# Refining an antibody interface by side-chain replacement

The target is a protein from Pseudomonadota annotated as "RNA signal recognition particle 4.5S RNA".

Target sequence (residues written without a prefix): MQYVDGFLAAVPTDKKQEYIEHASMAAEVFRDYGAIRLVENWGDDVPDGEVTSMPMAVQCKPGETVVMSWIIWPSKEARDAGIEAR

Starting antibody Fv (heavy chain H:, light chain L:, each numbered sequentially): VH: QVQLVQSGAEVRKPGASVTVSCKTSGYTFTDYNMVWVRQAPGQGLEWMGVIVRRDGTTYFAQKFKGRVTLTRDTSTSTVFMELSSLRSDDTAIYYCARLDNRNRGGKRASIFDFWGQGTLVTVSS VL: DIVMTQSPLSLPVTPGEAASISCRSSQSLLFPPFPQYLDWYLQKPGQSPQLLIYLVSNRYTGVPHRFSGSGSGTEFTLKISRVEAEDVGVYYCMQGFAYYTFGQGTKVEIK

Predicted structure:
């Protein structure tokens, strides 16, 4: 069964292109260490929430966009080995 | 208490190979990765590669792929770096260093926290 | 490949003065939520390198408080609040995000 590391972050909206370039490099590094792929989801129409939300969780400021990402690994063991290698 | 002790200086001719050893003590050998970094005379530091603690898998800087081999002997807590097809610009001090990538204060670092004393390799005709 | 560029390359200082060393990366090291893998090493004359600062601003064990690191993205700074004679040597920044790349080094010496 595949294993997933999930991440949430706030990224300056005007730095989207720089983030994509960095994510492309990160994806290559993770694959070298045994990951299947890195998936990046640039926030669009993200609810503000009342009790909690994705923007609240990362203290998203005006001018920032919420990004939800995950690393897909072949297994938990492969993920643990990749983390140790890095 | 942590020590990384490297083998002595080497002199080689172009085209030869050299092996530098790095014997460790004062910690559990298989708990940490080991990196190799070199420094040409009067120059800066250059990362060469890493050997991974769990299984001995290796990764190299692109510049050294095909010429560098890292191996280890877990029974003696020793890492070996072999550099082949030597050129005069391979003259440098070669360092082993322990890579600690375990959690520190809730964040995963990636630091070279202990270094060997360095091994001078001179390549001259 | 990420290129690390240091400035200045040579820094003569009077003991007791502050010193500041800049490090610029060819690509941003800011990749939330991951920390920024920017470290500082010191190589004293005739010695192996030693870790000073990791993850931009964290002092390694036993490193004096006169050393501080700061910065984000592509611009990073190591400051020494009051340089002592024992601080002479070559200072290197290193990125650890995409394998490892060192800057060219900054030689700090007493003038």
């Amino acid at each position: 069964m595949q294993y997933v590391d999930g991440f949430l972050a706030a990224v300056p909206t005007d730095k989207k292109q720089e983030y994509i370039e960095h994510a492309s490099m990160a994806a290559e590094v993770f694959r070298d260490y045994g990951a299947i792929r890195l998936v990046e989801n640039w926030g669009d129409d993200v609810p503000d929430g009342e009790v909690t939300s994705m923007p609240m969780a990362v203290q998203c400021k005006p001018g920032e966009t919420v990004v939800m990402s995950w690393i897909i690994w072949p297994s938990k063991e492969a993920r643990d080995a990749g983390i140790e290698a890095r | 208490q942590v020590q990384l002790v490297q083998s002595g200086a080497e002199v080689r001719k172009p085209g030869a190979s050299v092996t530098v050893s790095c014997k460790t003590s004062g910690y559990t050998f298989t708990d940490y990765n080991m990196v190799w970094v070199r420094q040409a005379p009067g120059q800066g530091l250059e990362w060469m590669g890493v050997i991974v603690r769990r299984d001995g898998t290796t990764y190299f800087a692109q510049k050294f792929k095909g010429r560098v081999t890292l191996t280890r002997d877990t029974s003696t807590s020793t890492v070996f770096m072999e550099l082949s097809s030597l050129r005069s610009d391979d003259t440098a001090i070669y360092y082993c260093a322990r890579l600690d990538n375990r959690n520190r204060g809730g964040k995963r670092a990636s630091i070279f926290d202990f270094w060997g004393q360095g091994t001078l390799v001179t390549v001259s005709s | 490949d990420i290129v690390m560029t240091q400035s200045p390359l040579s820094l003569p200082v009077t003991p007791g003065e502050a010193a500041s060393i800049s490090c610029r990366s060819s690509q941003s090291l800011l990749f939330p939520p991951f920390p920024q893998y920017l470290d500082w090493y010191l190589q004293k004359p005739g010695q192996s390198p030693q870790l000073l600062i990791y993850l931009v601003s964290n002092r390694y064990t036993g490193v004096p408080h006169r050393f501080s690191g700061s910065g984000s993205g592509t611009e990073f700074t190591l400051k020494i609040s009051r340089v002592e004679a024992e601080d002479v040597g070559v200072y290197y920044c290193m990125q650890g995000f995409a394998y490892y790349t060192f800057g060219q080094g900054t030689k700090v010496e007493i003038k």

All structures and binding outcomes here are computational estimates, and none has been measured.

## 1. H:R108E and L:Y37W

This variant is predicted to bind about as well as the template, meaning the best design so far. In CDR-H3, H:Arg108 rests against the target's Ile83, a contact that glutamate gives up. In CDR-L1, tryptophan lies against Arg86, which L:Tyr37 only grazes. The loss and gain may cancel, and the starting design remains the template.

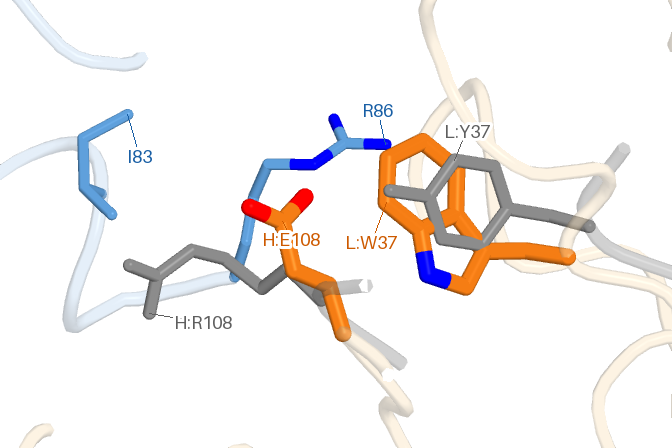
H:R108E and L:Y37W near Ile83 and Arg86, with old side chains gray, new ones orange and target residues blue. Each close-up shows one of several predicted models, with close polar atoms joined by dashes; the discussion ignores those that don't recur across predictions.

## 2. H:Y59Q

With H:Y59Q, the modelled interaction is essentially unchanged. The CDR-H2 tyrosine touches Tyr33 and Ala85. Glutamine keeps the first contact and trades the second for a hydrogen bond to the Asp32 backbone, while CDR-L1 loses a few contacts. A ring seems dispensable here, but the template stays as it is.

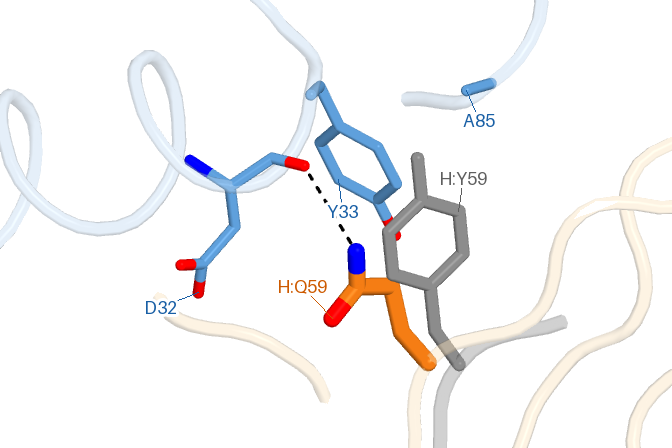
H:Y59Q with Asp32, Tyr33 and Ala85.

## 3. H:N33R and L:F97Y

Together, these replacements are computed to be strongly unfavorable. In the template, H:Asn33 of CDR-H1 hydrogen-bonds to the Glu84 backbone, and L:Phe97 of CDR-L3 covers His22, Met25 and Ala26 on a helix. The variant cannot be placed reliably on the target, so there are no new contacts to interpret and neither replacement can be singled out. Both are dropped.

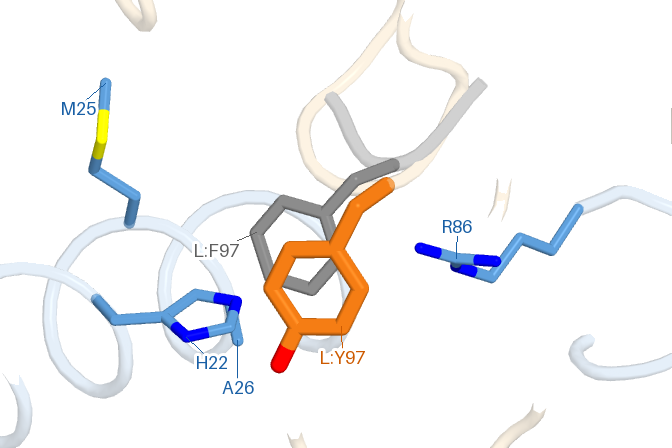
L:F97Y with His22, Met25, Ala26 and Arg86.

## 4. H:N101Q and L:Y100L

The predicted effect of this pair is negative. H:Asn101 in CDR-H3 bonds to the backbones of Ile83 and Glu84 and leans on Arg86, whereas the longer glutamine engages only Glu84. Leucine loses the faint Arg86 contact of L:Tyr100 in CDR-L3. New CDR-H2 contacts, including a salt bridge from H:Arg53 to Glu84, apparently cannot make up for the looser hold on Ile83 and Arg86. The template is retained.

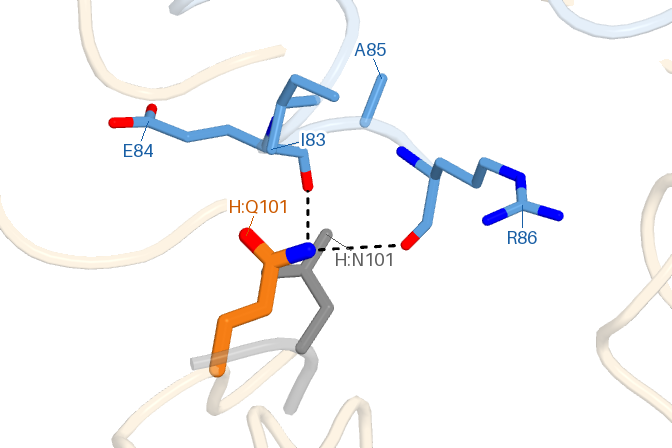
H:N101Q with Ile83, Glu84, Ala85 and Arg86.

## 5. H:K107P

H:K107P is predicted to stabilize the complex. Neither lysine nor proline at this CDR-H3 position makes lasting contact with the target. Elsewhere, the L:Gly96 backbone gains a hydrogen bond to Arg86, and L:Phe97 loses Met25. Proline restricts backbone rotation and may settle the loop into a useful shape, though the contacts do not establish this. The variant becomes the template.

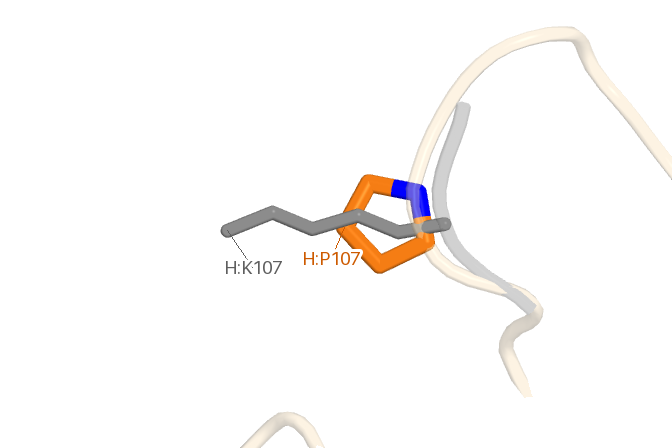
H:K107P, with no target residue close enough to be drawn.

## 6. H:L99I

The modelled interaction gets weaker with H:L99I. Leucine in CDR-H3 just brushes Ala85 and Arg86, and isoleucine loses even that. The bond from L:Gly96 to Arg86 also goes, although L:Phe97 regains Met25. Isoleucine branches closer to the backbone, which may shorten its reach and disturb the fit around Arg86. Leucine stays.

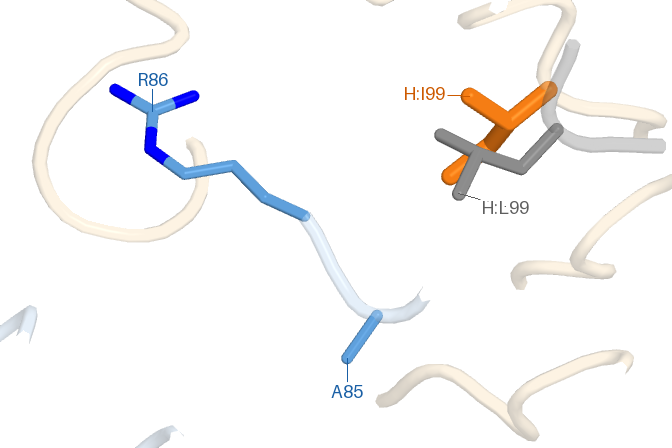
H:L99I with Ala85 and Arg86.

## 7. H:G106Y and L:G96E

This variant is predicted to bind better. H:Gly106 in CDR-H3 offers the target nothing, but tyrosine lies against Asp5, Phe7 and Ile71 on the strands and Ile83 on a helix, and hydrogen-bonds to Asp5. In CDR-L3, L:Glu96 keeps the backbone bond to Arg86 and adds a salt bridge with it. H:Asn33 loses a bond to the Ala85 backbone.

Covering a nonpolar patch and pairing a charge could each help, so the credit cannot be divided. Both replacements enter the template.

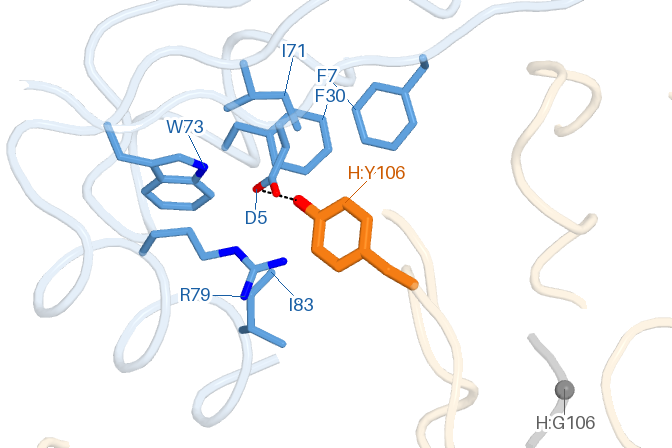
H:G106Y, with the old binder laid onto the new pose, among Asp5, Phe7, Phe30, Ile71, Trp73, Arg79 and Ile83.

## 8. H:V52Y

H:V52Y is predicted to destabilize the complex severely. Valine in CDR-H2 touches only Ala85. Tyrosine spreads over Ala81, Glu84 and Ala85, with hydrogen bonds to Glu84 and the Ala81 backbone, and H:Asn33 and H:Arg53 gain bonds too. However, H:Arg54 loses its packing against Ala81 and Glu84, and H:Tyr106 loses Ile71. The bulky ring may displace its neighbors, although the contacts do not explain so large a drop. Valine is kept.

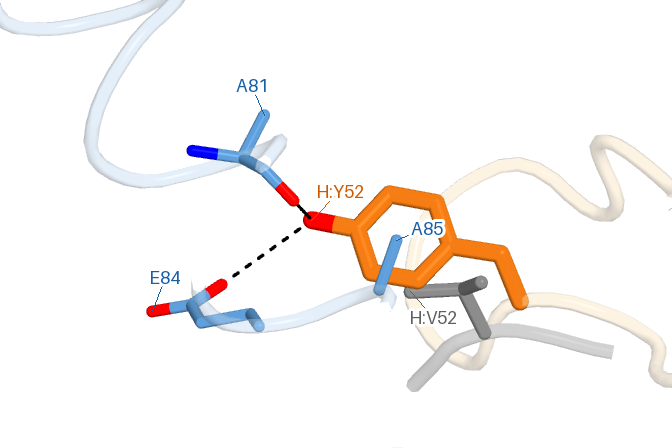
H:V52Y with Ala81, Glu84 and Ala85.

## 9. L:F97W and L:Y99H

These two CDR-L3 replacements are computed to be unfavorable. Tryptophan keeps Met25 and Ala26 but loses the His22 contact of L:Phe97. Histidine preserves the hydrogen bond from L:Tyr99 to Asp32 but no longer lies against Tyr33, and L:Pro32 loses its packing against Tyr19. Poorer coverage of this helical surface is a plausible cost, from either replacement or both. Neither is kept.

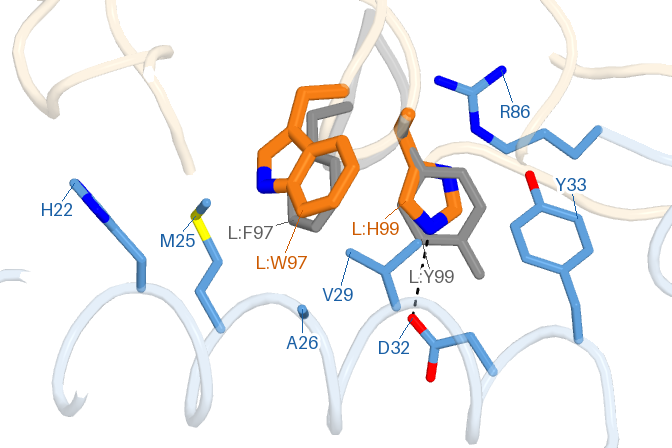
L:F97W and L:Y99H with His22, Met25, Ala26, Val29, Asp32, Tyr33 and Arg86.

## 10. L:F97L

With L:F97L alone, the design is predicted to bind worse. Leucine holds His22 and Met25 but misses Ala26, and H:Tyr106 loses its hydrogen bond to Asp5. Since tryptophan also covers only part of the patch, the position seems to call for the size and flat shape of phenylalanine rather than just any nonpolar group. The template keeps L:Phe97.

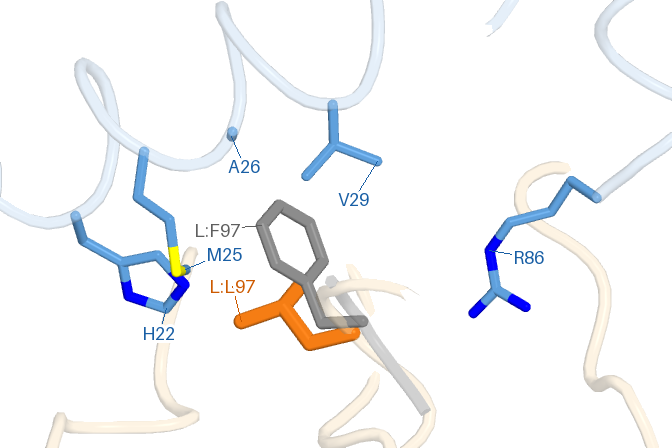
L:F97L with His22, Met25, Ala26, Val29 and Arg86.

## 11. L:F31Y

L:F31Y has no clear predicted effect. Either ring in CDR-L1 nestles among Tyr19, His22, Ala23 and Ala26, and tyrosine also reaches Glu40 and hydrogen-bonds to it. Polar groups must shed water to pair up, so the added bond may only repay that cost. Phenylalanine remains.

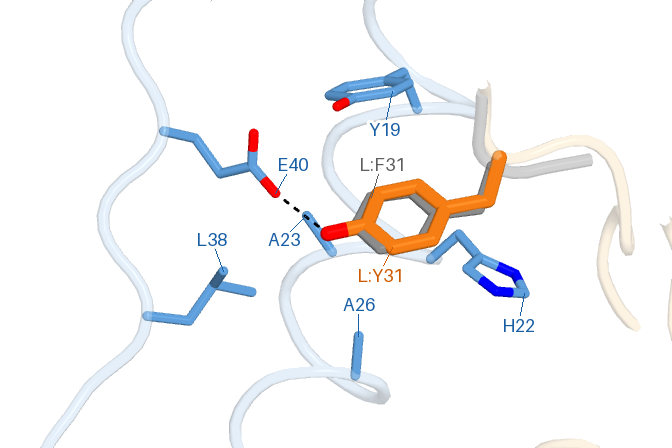
L:F31Y with Tyr19, His22, Ala23, Ala26, Leu38 and Glu40.

## 12. H:N33F

The predicted effect of H:N33F is sharply negative. Phenylalanine cannot make asparagine's side-chain hydrogen bond to the Glu84 backbone, and the model finds no dependable placement for the antibody. Variant 3, with arginine here, ends the same way, suggesting that this position needs a small polar side chain. Only the present variant isolates the position, and asparagine stays.

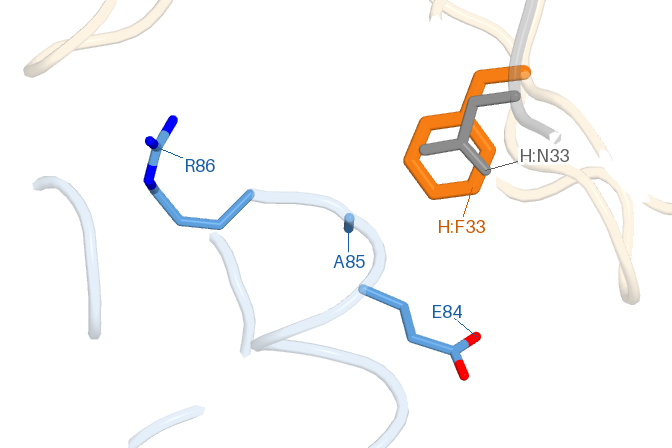
H:N33F with Glu84, Ala85 and Arg86.

## 13. H:Y106G and L:Y37S

This pair is predicted to destabilize the complex. Returning to glycine removes the contacts of H:Tyr106 with Asp5, Phe7, Ile71 and Ile83. Serine only skims Arg86, against which L:Tyr37 rests in the current template. A new bond from H:Arg108 to the Ile83 backbone apparently does not compensate. The result fits a useful role for H:Tyr106, but two rings disappear at once, so it is no clean test. Both tyrosines stay.

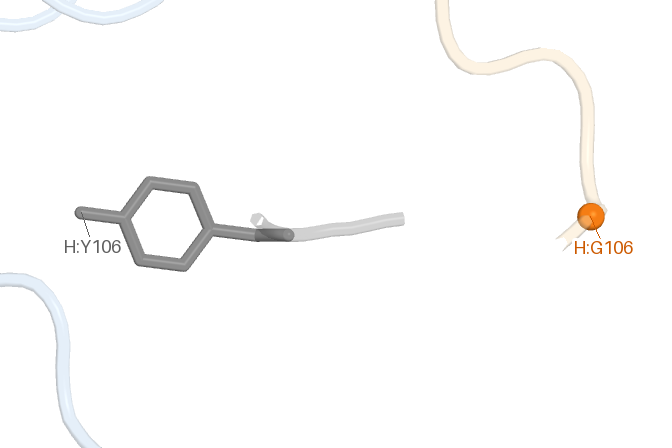
H:Y106G, with the old binder laid onto the new pose and no target residue close enough to be drawn.

## 14. H:Y59W and L:A98V

Combining H:Y59W with L:A98V makes the modelled interaction weaker. Tryptophan keeps Tyr33 and exchanges Ala85 for Asp32, while valine in CDR-L3 adds Val29 to alanine's contact with Met25. Losing Ala85 is an unconvincing explanation, because glutamine loses it in variant 2 without a net penalty. The added bulk may crowd the interface, but the contacts reveal no clear cause. The pair is discarded.

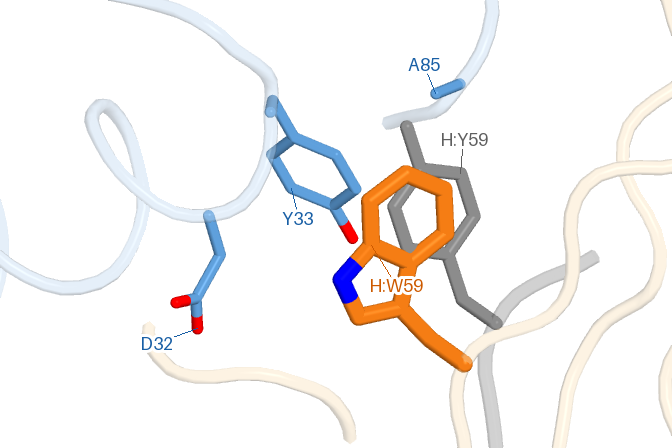
H:Y59W with Asp32, Tyr33 and Ala85.

## 15. H:Y59M

H:Y59M is computed to be roughly neutral. Methionine keeps tyrosine's contact with Tyr33 and lets go of Ala85. With glutamine also tolerated, a flexible side chain of moderate size that reaches Tyr33 seems sufficient, whether polar or not. The template is unchanged.

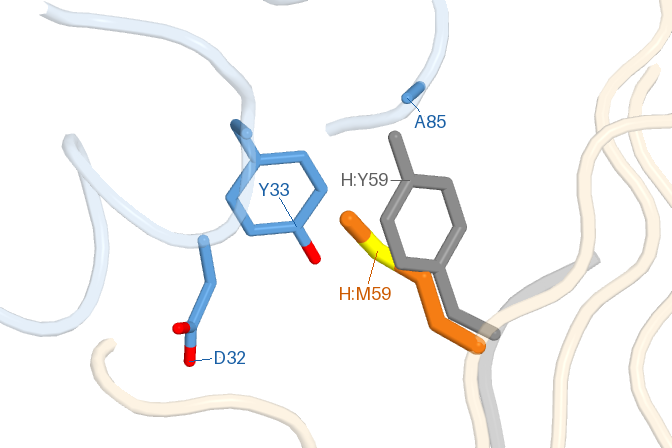
H:Y59M with Asp32, Tyr33 and Ala85.

## 16. H:R54Q and H:L99K

These replacements are computed to be favorable. In CDR-H2, glutamine keeps the Ala81 contact of H:Arg54 and swaps its salt bridge with Glu84 for a hydrogen bond. Where H:Leu99 scarcely meets Arg86, lysine bonds to the backbones of Glu84, Ala85 and Arg86. H:Asn101 gives up its backbone bonds to Glu84 and Arg86, and H:Val52 loses Ala85, while H:Tyr59 gains Asp32 and L:Tyr99 gains Val29.

Carbonyl oxygens at the end of a helix lack their usual partners and suit a positively charged donor. Lysine is thus a plausible source of the gain, though it is not tested alone. Both replacements join the template.

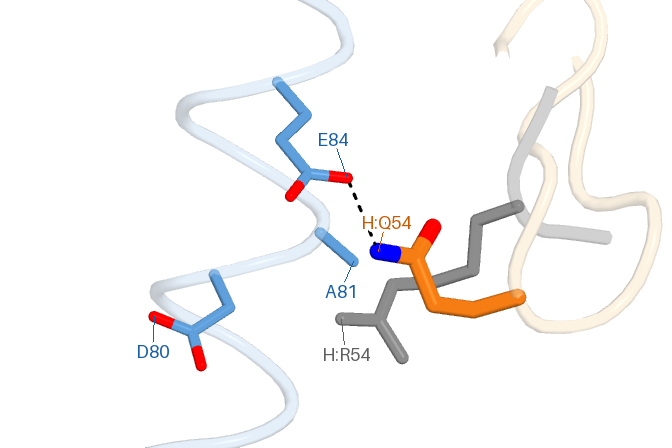
H:R54Q with Asp80, Ala81 and Glu84.

## 17. H:Y106F and L:Y100W

This variant is predicted to bind worse. Phenylalanine stays against Asp5, Phe7 and Ile83 and adds Phe30 and Ile71, but lacks the hydroxyl to bond with Asp5. Tryptophan leans on Arg86 without the bond that L:Tyr100 makes to its backbone, and H:Lys99 loses its bond to Ala85. The extra nonpolar contact seems not to repay the lost hydrogen bonds, although the two replacements cannot be separated. Neither is adopted.

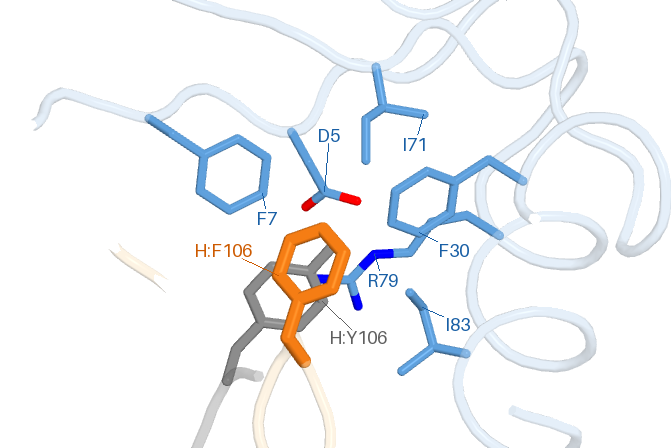
H:Y106F with Asp5, Phe7, Phe30, Ile71, Arg79 and Ile83.

## The resulting design

The best design overall is variant 16, carrying H:R54Q, H:L99K, H:G106Y, H:K107P and L:G96E. It is predicted to bind far better than the starting antibody, with moderate confidence in the modelled interface.

Final sequence: VH: QVQLVQSGAEVRKPGASVTVSCKTSGYTFTDYNMVWVRQAPGQGLEWMGVIVRQDGTTYFAQKFKGRVTLTRDTSTSTVFMELSSLRSDDTAIYYCARKDNRNRGYPRASIFDFWGQGTLVTVSS VL: DIVMTQSPLSLPVTPGEAASISCRSSQSLLFPPFPQYLDWYLQKPGQSPQLLIYLVSNRYTGVPHRFSGSGSGTEFTLKISRVEAEDVGVYYCMQEFAYYTFGQGTKVEIK

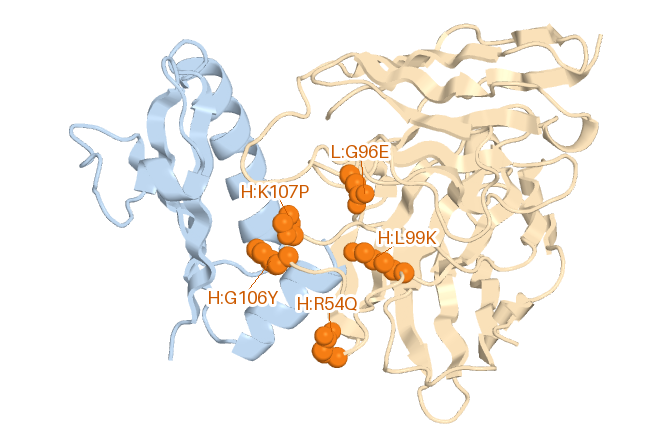
The whole final complex, with the target pale blue, the binder pale orange and side chains that differ from the start as orange spheres.

## What this target wants from a binder

Around Glu84, Ala85 and Arg86, the predictions favor well-placed hydrogen-bond donors. Compact H:Asn33, long H:Lys99, H:Ser110 and L:Tyr100 bond to the backbone, while H:Arg53, H:Gln54 and H:Arg108 engage Glu84. L:Glu96 arrives in a favorable pair, but its salt bridge with Arg86 is not a persistent feature of the final model.

On the patch formed by Asp5, Phe7 and Ile83, they favor a ring that can also hydrogen-bond, as H:Tyr106 does, with proline beside it at H:107. Along the helical surface from Tyr19 to Tyr33, they favor fitted aromatics: phenylalanine or tyrosine at L:31, phenylalanine at L:97 and probably tyrosine at L:99. H:59 is more permissive, accepting tyrosine, glutamine or methionine.

The predictions argue most strongly against bulky side chains at H:33 and H:52, and also against isoleucine at H:99 and leucine at L:97. They do not reward extra contacts as such: new ones seem most useful when they leave the neighboring hydrogen bonds and packing intact or replace them with something better.